The target is a bacterial transposase IS200-like domain-containing protein.

Target sequence: MGIRRSSHARYEIWYHFAWGTKYRKKVFKEKGTREEVKQLFREIAGHYDLEIKEMEVLSDHVHCLVSAPPRIAPARIVQILKSVSTKKLFERFTWLQGYYWGGEVWIGGYFMRTVGTGITKERIAEYIEEQSEEEI

Starting nanobody (VHH) sequence, numbered sequentially like the target: EVQLVESGGGLVQAGGSLRLSCVASGINIANRHLAWYRQPPGNERDWVATIKADRIKYADSVKGRFTVSRDNAKNTLYLQMNSLEPEDTATYYCWDNEKDIWGQGTLVTVSS

Here is the predicted structure of the unmutated complex.
């Protein structure tokens, strides 16, 4: 983890996301399938300026640690990951169509929390004070 | 103790027809989410058709040629296969979504 940059910002933003398969079906039973799904998410992240630090695909759910630029809301991150992966999963694993009538592989909801970097409140306050001094 | 038993497979010439049956026990097939899958020789199992309540969906490759129906009195799901092509050669499986149970399969061979 570390501070990232955009053209006008420095940021260190990490999210822990988790979500499940629709109907809690264990569609990713095979290790080989789970590895392909992980790779798929990393490819998606590469196209959308997302950084995946950690990714776990289980038989019926996903956990990931993701960073994104501040302009991308956490809800948008999950939307990208779910919607793009859904299209690619149905293309790669056509047998999913028998499991999922409506063309959705993921549940609508998700868990998220922000993840600290070990930086304390005191260290953040020191950083802010230092920026003030430099502006003078 | 849920069982699905497919039958009706065999050798048929291209352009021909077959009807597959899937007899269920331990479940009532009425309104149930059931599907037909097939596994061509040397390939992955792939989706053919799904029936859920009164709605049916088909894979593009079989649409217009295959018809799914069920007979609630016989607790049996059917797959009527018309205008068969060599590419339809596969072992055909019946699947129950709720229990995630498969039948043993029935082999269909379409010769040119």
């Amino acid at each position: 983890m570390g501070i990232r940059r955009s053209s006008h910002a420095r940021y260190e933003i990490w999210y822990h996301f988790a979500w499940g398969t629709k109907y809690r079906k264990k569609v990713f039973k095979e290790k080989g399938t789970r590895e392909e799904v992980k790779q798929l998410f990393r490819e998606i992240a590469g196209h959308y300026d997302l950084e995946i630090k950690e990714m776990e695909v289980l038989s019926d759910h996903v956990h990931c640690l993701v960073s994104a630029p501040p302009r991308i809301a956490p809800a948008r991150i999950v939307q990208i990951l779910k919607s793009v992966s859904t299209k690619k999963l149905f293309e790669r694993f056509t047998w999913l169509q028998g499991y999922y009538w409506g063309g959705e592989v993921w549940i609508g909801g998700y868990f998220m929390r922000t993840v600290g970097t070990g930086i304390t409140k005191e260290r953040i306050a020191e950083y802010i004070e230092e920026q003030s001094e430099e502006e003078i | 103790e849920v069982q699905l038993v497919e039958s009706g497979g065999g050798l048929v010439q291209a352009g021909g027809s077959l009807r597959l049956s899937c007899v269920a026990s331990g479940i009532n097939i009425a309104n149930r989410h059931l599907a037909w899958y097939r596994q061509p020789p040397g390939n992955e199992r792939d989706w053919v058709a799904t029936i859920k309540a009164d709605r049916i969906k088909y894979a593009d490759s079989v649409k217009g040629r295959f018809t799914v129906s069920r007979d609630n009195a016989k607790n049996t799901l059917y797959l009527q296969m018309n205008s068969l092509e060599p590419e339809d050669t596969a072992t055909y499986y019946c699947w129950d979504n709720e229990k995630d149970i498969w039948g043993q399969g029935t082999l269909v061979t379409v010769s040119s």

All structures and outcomes below come from computation, and no affinity was measured.

## Step 1: T50H and N97T

Combining T50H in CDR2 with N97T in CDR3 sharply decreased predicted affinity relative to the starting design, which remained the baseline. The binder's Thr50 had packed against target Trp101, while its Asn97 had hydrogen-bonded to target Lys25. The variant could not be placed reliably on the target. Histidine may have been too bulky, or threonine too short, but the paired mutations left the cause open.

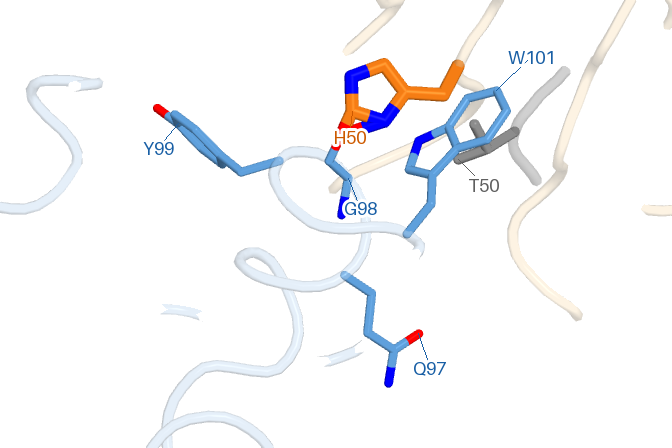
T50H near target Gln97, Gly98, Tyr99 and Trp101, with the old side chain in gray, the new one in orange and target residues in blue. In every panel, a dashed line is a polar contact in that particular model; the text goes by what most predictions agree on, which may be fewer bonds.

## Step 2: R55S and I56T

Predicted affinity increased with the CDR2 mutations R55S and I56T, and both entered the baseline. Serine packed against target Trp101 as arginine had, so a long, charged side chain was unnecessary for that contact. Position 56 only grazed the same ring before and after. The binder's Asn97 gained a hydrogen bond to the backbone of target Tyr99, suggesting that the benefit may have been indirect.

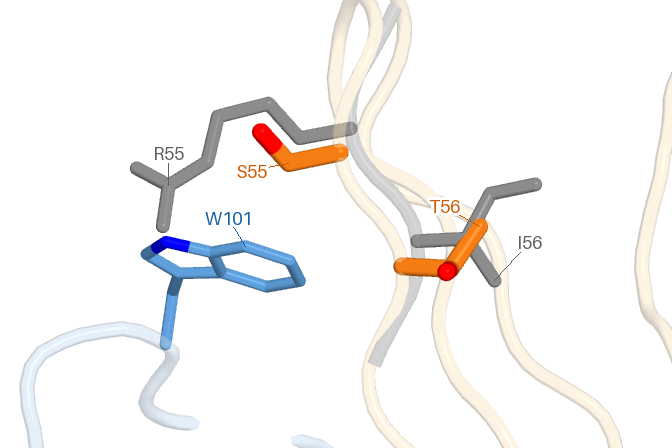
R55S and I56T beside target Trp101.

## Step 3: E98K and D100P

The CDR3 mutations E98K and D100P caused a large decrease in predicted affinity and were discarded. The binder's Glu98 had lain at the fringe of target Lys25, and its Asp100 had formed a salt bridge with target Lys29. No dependable complex emerged. Removing negative charge and adding positive charge near these lysines was plausibly unfavorable, and proline may also have distorted the loop.

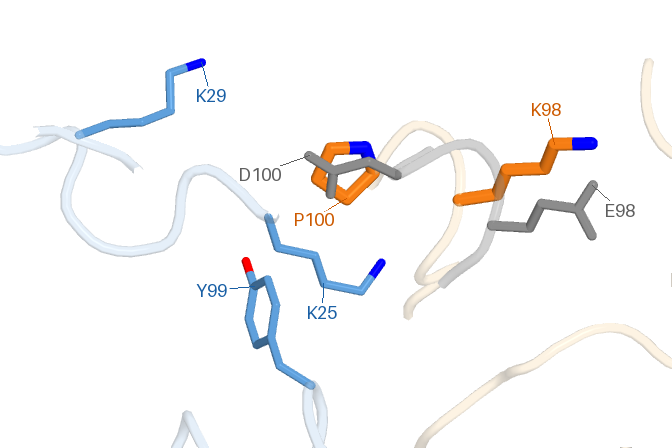
D100P and E98K near target Lys25, Lys29 and Tyr99.

## Step 4: T56I and N97Q

With T56I and N97Q, predicted affinity decreased steeply, so the baseline stood. The binder's Asn97 had hydrogen-bonded to target Lys25 and the backbone of target Tyr99, but the variant's position was uncertain. Because Ile56 had been accommodated in the starting design, N97Q was the likelier cause. Glutamine retains the amide but carries it farther out, which can spoil hydrogen-bond geometry.

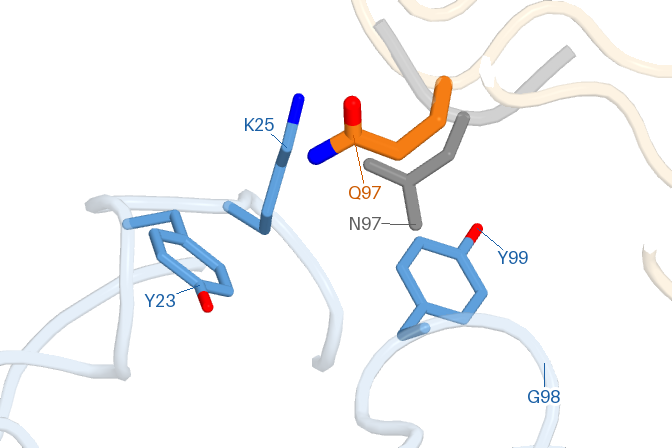
N97Q among target Tyr23, Lys25, Gly98 and Tyr99.

## Step 5: H33L and D100E

Pairing H33L in CDR1 with D100E in CDR3 increased predicted affinity and established a new baseline. His33 had hydrogen-bonded to the backbone of target Gly98, whereas leucine packed against target Tyr99 and Trp101, aromatic rings that suit a nonpolar partner. The longer Glu100 formed its salt bridge with target Lys25 in place of Lys29.

Other contacts shifted too. The binder's Thr50 and Trp95 gained hydrogen bonds to the backbones of target Gln97 and Gly98, respectively, and its Asn97 packed against target Tyr99. In the framework, Asp46 lost its bonds to target Thr94 and Trp95, and Trp47 lost its packing on target Gly98. The gain could not be assigned to either mutation alone.

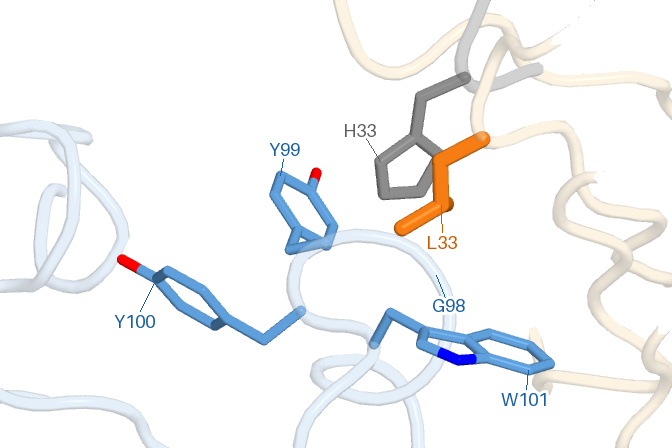
H33L beside target Gly98, Tyr99, Tyr100 and Trp101.

## Step 6: A30S and S55G

A30S in CDR1 and S55G in CDR2 decreased predicted affinity greatly, and neither was kept. Position 30 made no consistent target contact with either side chain. Glycine at 55 reduced the packing on target Trp101 to a glancing touch, and the binder's Trp95 lost its hydrogen bond to target Gly98. These modest changes did not readily explain so large a decrease.

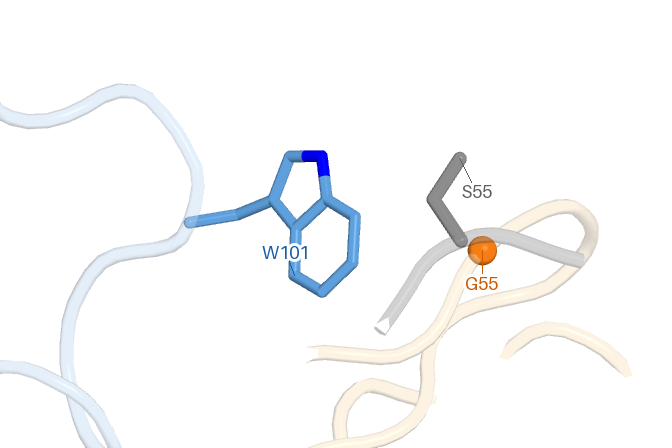
S55G beside target Trp101.

## Step 7: I51V and S55I

Predicted affinity decreased after the CDR2 mutations I51V and S55I, leaving the baseline in place. Position 51 still only brushed target Trp101, and Ile55 packed against it as serine had. The differences lay in CDR3: Trp95 lost its bond to target Gly98, while Asn97 gained a bond to that residue's backbone but stopped packing on target Tyr99. The mutations may have subtly shifted how the nanobody sat.

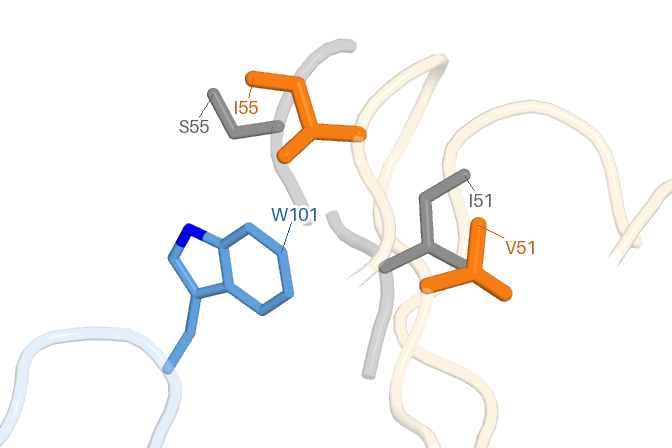
S55I and I51V beside target Trp101.

## Step 8: L33I and A35G

The CDR1 pair L33I and A35G decreased predicted affinity and was set aside. Ile33 lost leucine's packing on target Tyr99 and scarcely reached target Trp101, while Gly35 lost alanine's faint contact with target Gly98. Isoleucine branches closer to the backbone than leucine, so shape may have mattered as well as hydrophobicity. The contacts that the binder's Thr50, Trp95 and Asn97 had gained in step 5 disappeared, and added framework contacts evidently did not compensate.

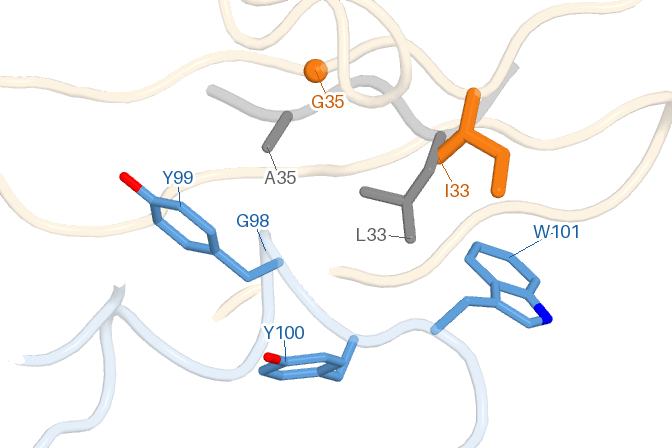
L33I and A35G near target Gly98, Tyr99, Tyr100 and Trp101.

## Step 9: S55G and E98D

Introducing S55G with E98D produced a large decrease in predicted affinity, and the baseline was retained. The binder's Ser55 had packed on target Trp101, but its Glu98 had no lasting target contact in this baseline. The variant gave no trustworthy binding geometry. The old contacts offered little explanation, although altered loop conformations were possible.

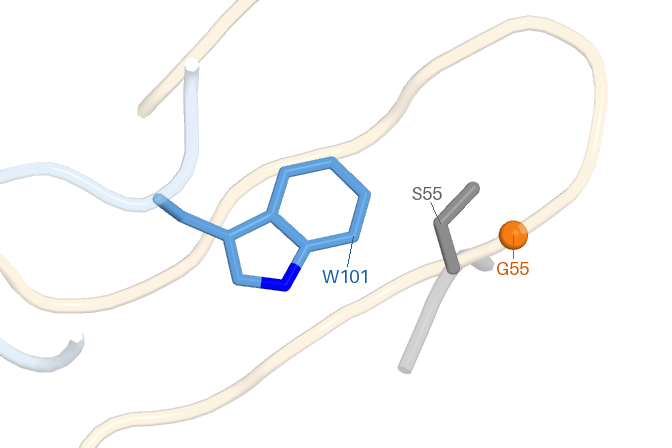
The S55G mutation next to target Trp101.

## Step 10: L33I and T56D

Predicted affinity decreased sharply for L33I with T56D, so the pair was dropped. The binder's Leu33 had rested against target Tyr99 and Trp101, with Thr56 at the edge of Trp101. This variant could not be docked with confidence. Isoleucine may again have fitted poorly, and the new charge at 56 may have added to the cost.

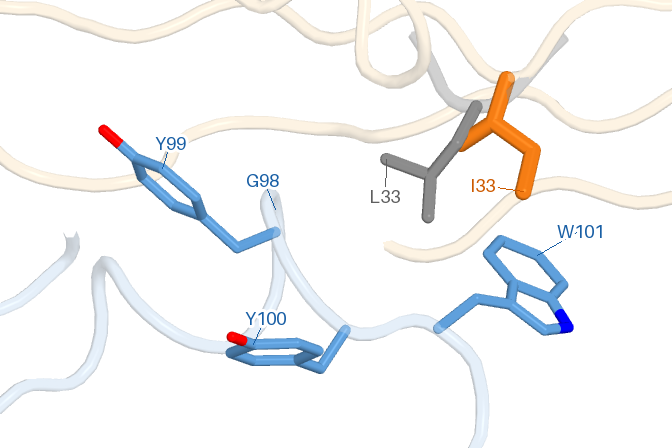
L33I near target Gly98, Tyr99, Tyr100 and Trp101.

## Step 11: L33W and T56A

L33W and T56A left predicted affinity essentially unchanged and were not adopted. The large indole of Trp33 packed against target Tyr23, Tyr99, Tyr100 and Trp101, and the residue hydrogen-bonded to the backbone of target Gly98. Ala56 remained as peripheral as threonine. Framework Asp46 and Trp47 recovered their earlier contacts, but the step 5 gains at the binder's Thr50, Trp95 and Asn97 were lost. Broader packing at one position was apparently offset elsewhere.

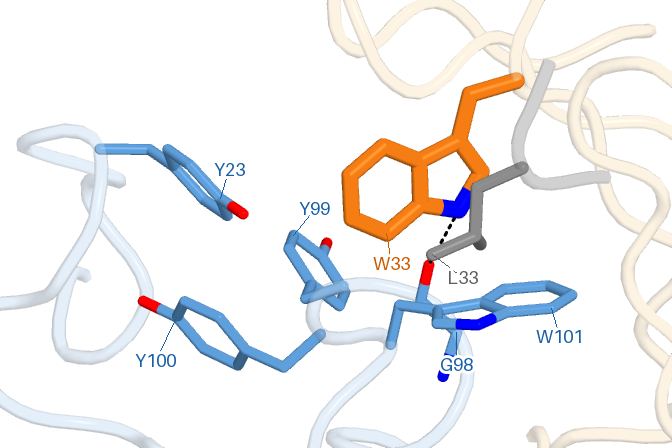
L33W among target Tyr23, Gly98, Tyr99, Tyr100 and Trp101.

## Step 12: T56Q and K57W

A large decrease in predicted affinity followed T56Q and K57W, both in CDR2, and the baseline held. Thr56 had hardly met the target, whereas Lys57 had both packed against target Trp101 and hydrogen-bonded to its backbone. No convincing complex was obtained. Lysine offers a flexible hydrocarbon stem and a terminal hydrogen-bond donor, an arrangement that rigid tryptophan probably could not reproduce.

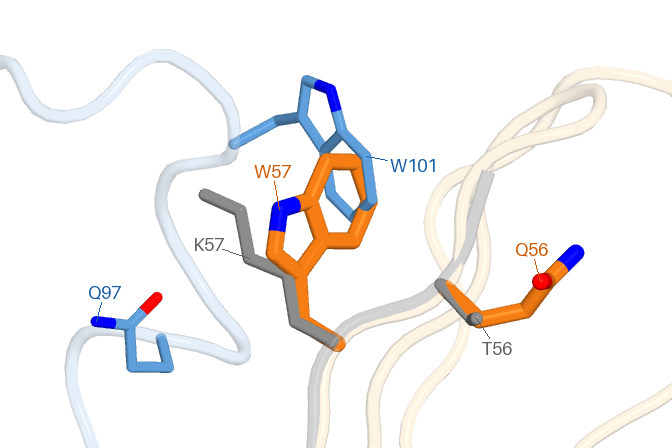
K57W and T56Q, laid onto the baseline pose, near target Gln97 and Trp101.

## Step 13: T50L and N97M

T50L together with N97M decreased predicted affinity substantially and was rejected. The binder's Thr50 had hydrogen-bonded to the backbone of target Gln97, and its Asn97 to target Lys25 and Tyr99, each also contributing packing. The variant's placement was unresolved. Both replacements were larger and nonpolar, so crowding or the loss of side-chain hydrogen bonding could account for the result.

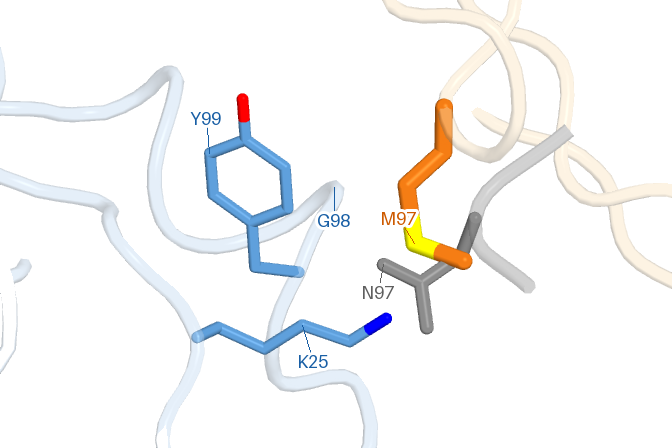
N97M near target Lys25, Gly98 and Tyr99.

## Step 14: L33Q and S55G

With L33Q and S55G, predicted affinity decreased, and the baseline stayed as it was. Gln33 hydrogen-bonded to the backbone of target Gly98, as histidine once had, but gave up leucine's packing on the aromatic rings. Gly55 only skimmed target Trp101. Framework contacts again returned while the step 5 gains at the binder's Thr50, Trp95 and Asn97 vanished. A hydrogen bond at 33 seemed a poor substitute for nonpolar packing, though the mutation was not tested alone.

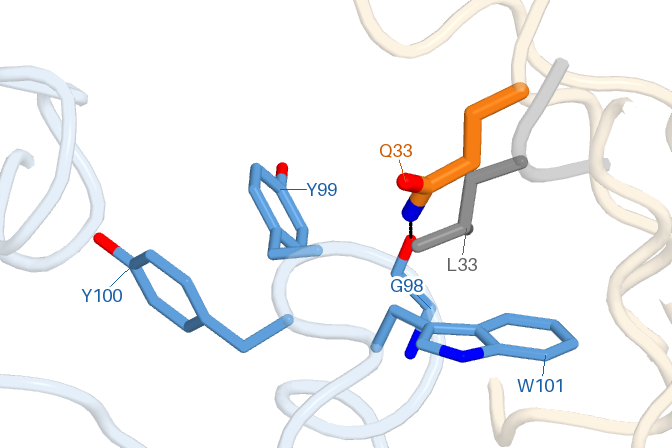
L33Q beside target Gly98, Tyr99, Tyr100 and Trp101.

## Step 15: L33D and T50R

The mutations L33D and T50R decreased predicted affinity by a wide margin and were not carried forward. Asp33 made no stable target contact, consistent with a short, charged group being ill suited to an aromatic patch. Arg50 kept threonine's contacts with target Gln97 and Trp101 and added a hydrogen bond to the backbone of target Tyr100. However, the binder's Lys57 and Trp95 lost their bonds to the target backbone, losses that the regained framework contacts apparently could not offset.

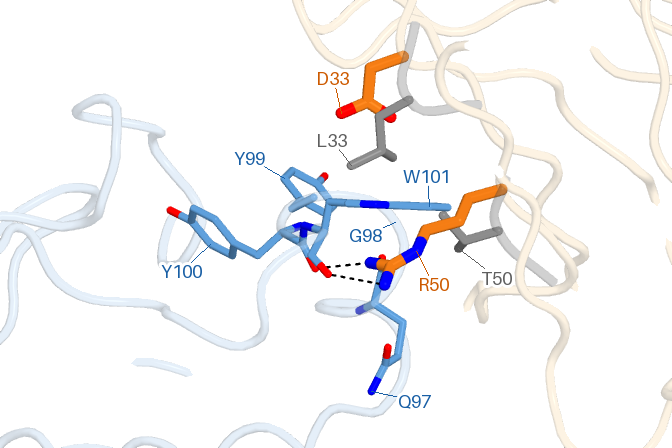
T50R and L33D near target Gln97, Gly98, Tyr99, Tyr100 and Trp101.

## Step 16: K52E and K57Y

Predicted affinity decreased greatly with K52E and K57Y in CDR2, so both lysines were retained. Each had packed against target Trp101, with Lys57 also bonding to its backbone. The variant had no well-defined binding mode. Positively charged side chains can interact favorably with an indole ring, and replacing them with glutamate and tyrosine may have removed that advantage.

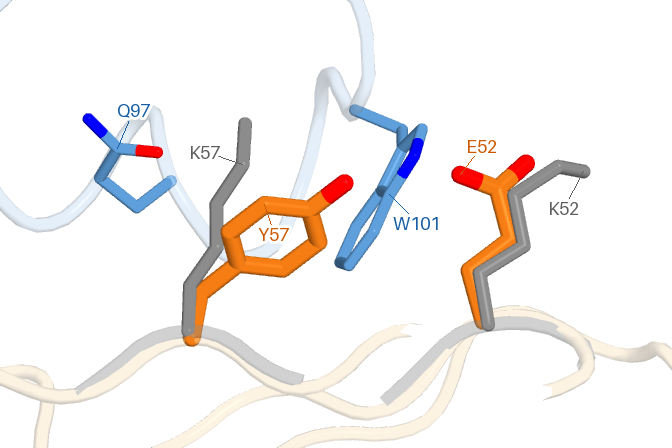
K57Y and K52E, laid onto the baseline pose, near target Gln97 and Trp101.

## Step 17: L33K and K57R

L33K combined with K57R brought a steep decrease in predicted affinity, and the baseline was unchanged. No reliable arrangement on the target was found. Lysine at 33 would put a charge where leucine had packed against target Tyr99 and Trp101. Arginine preserved the charge at 57, but its broader tip may not have matched lysine's bond to the Trp101 backbone. Either mutation could have been responsible.

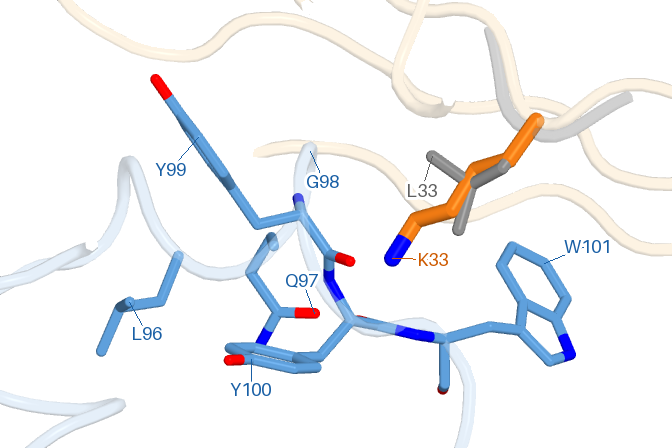
L33K, laid onto the baseline pose, near target Leu96, Gln97, Gly98, Tyr99, Tyr100 and Trp101.

## Step 18: I29L, A53D and S55G

I29L in CDR1, with A53D and S55G in CDR2, increased predicted affinity, and all three joined the baseline. Neither position 29 nor 53 contacted the target consistently before or after, and Gly55 touched target Trp101 more lightly than serine had. The contacts therefore did not explain the gain. S55G had accompanied decreases in steps 6, 9 and 14, so its effect could not be judged apart from its partners, perhaps because they jointly shaped the loops.

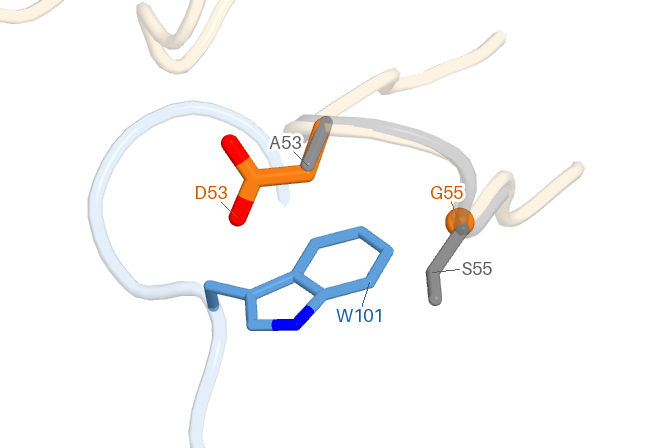
S55G and A53D near target Trp101.

## The resulting design

The step 18 design was the best overall, carrying I29L, H33L, A53D, R55G, I56T and D100E relative to the start. Its predicted affinity was much higher than the starting design's, although its interface was modelled with only moderate confidence.

Final sequence: EVQLVESGGGLVQAGGSLRLSCVASGINLANRLLAWYRQPPGNERDWVATIKDDGTKYADSVKGRFTVSRDNAKNTLYLQMNSLEPEDTATYYCWDNEKEIWGQGTLVTVSS

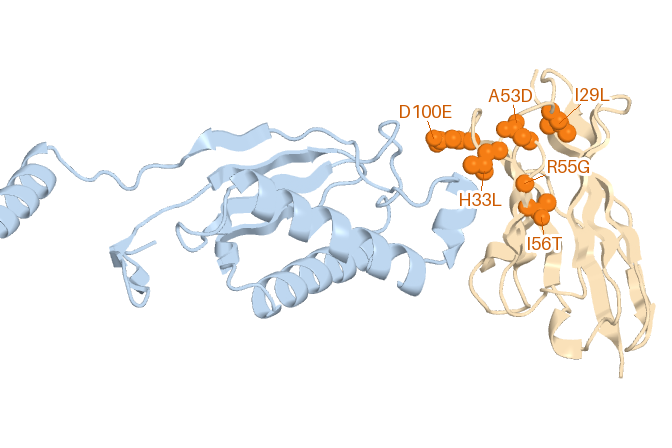
The whole final complex, with the target in pale blue, the binder in pale orange and side chains that differ from the start as orange spheres.

## What the target asks of a binder

The predictions favor a binder that covers the helical target residues Thr94, Trp95, Gln97, Gly98 and Tyr99, together with the loop residues Lys25, Tyr100 and Trp101. At binder position 33, they favor a side chain that packs well on this aromatic surface. Leucine finally lay against target Gly98, Tyr100 and Trp101, and a tryptophan variant did about as well as its leucine baseline. Variants with isoleucine, glutamine or a charge there fared worse.

Around target Trp101, the favored binder residues are Lys52, Lys57 and the small, polar Thr50, with the latter two also bonding to the target backbone. In CDR3, the models favor Trp95 against target Gly98 and Tyr99, the short amide of Asn97 between target Lys25 and Tyr99, and an acidic residue at 100, with glutamate reaching Lys25. The framework aromatics Tyr37 and Trp47 cover the helical part of the site, although they, like the binder's Trp95, were never varied.

The predictions argue against larger residues at binder positions 50 and 97, against replacing the CDR2 lysines, and against removing CDR3's negative charge. Positions 55 and 56 accepted small side chains, depending on context. Because every mutation was tested alongside others, these preferences remain inferences from combinations.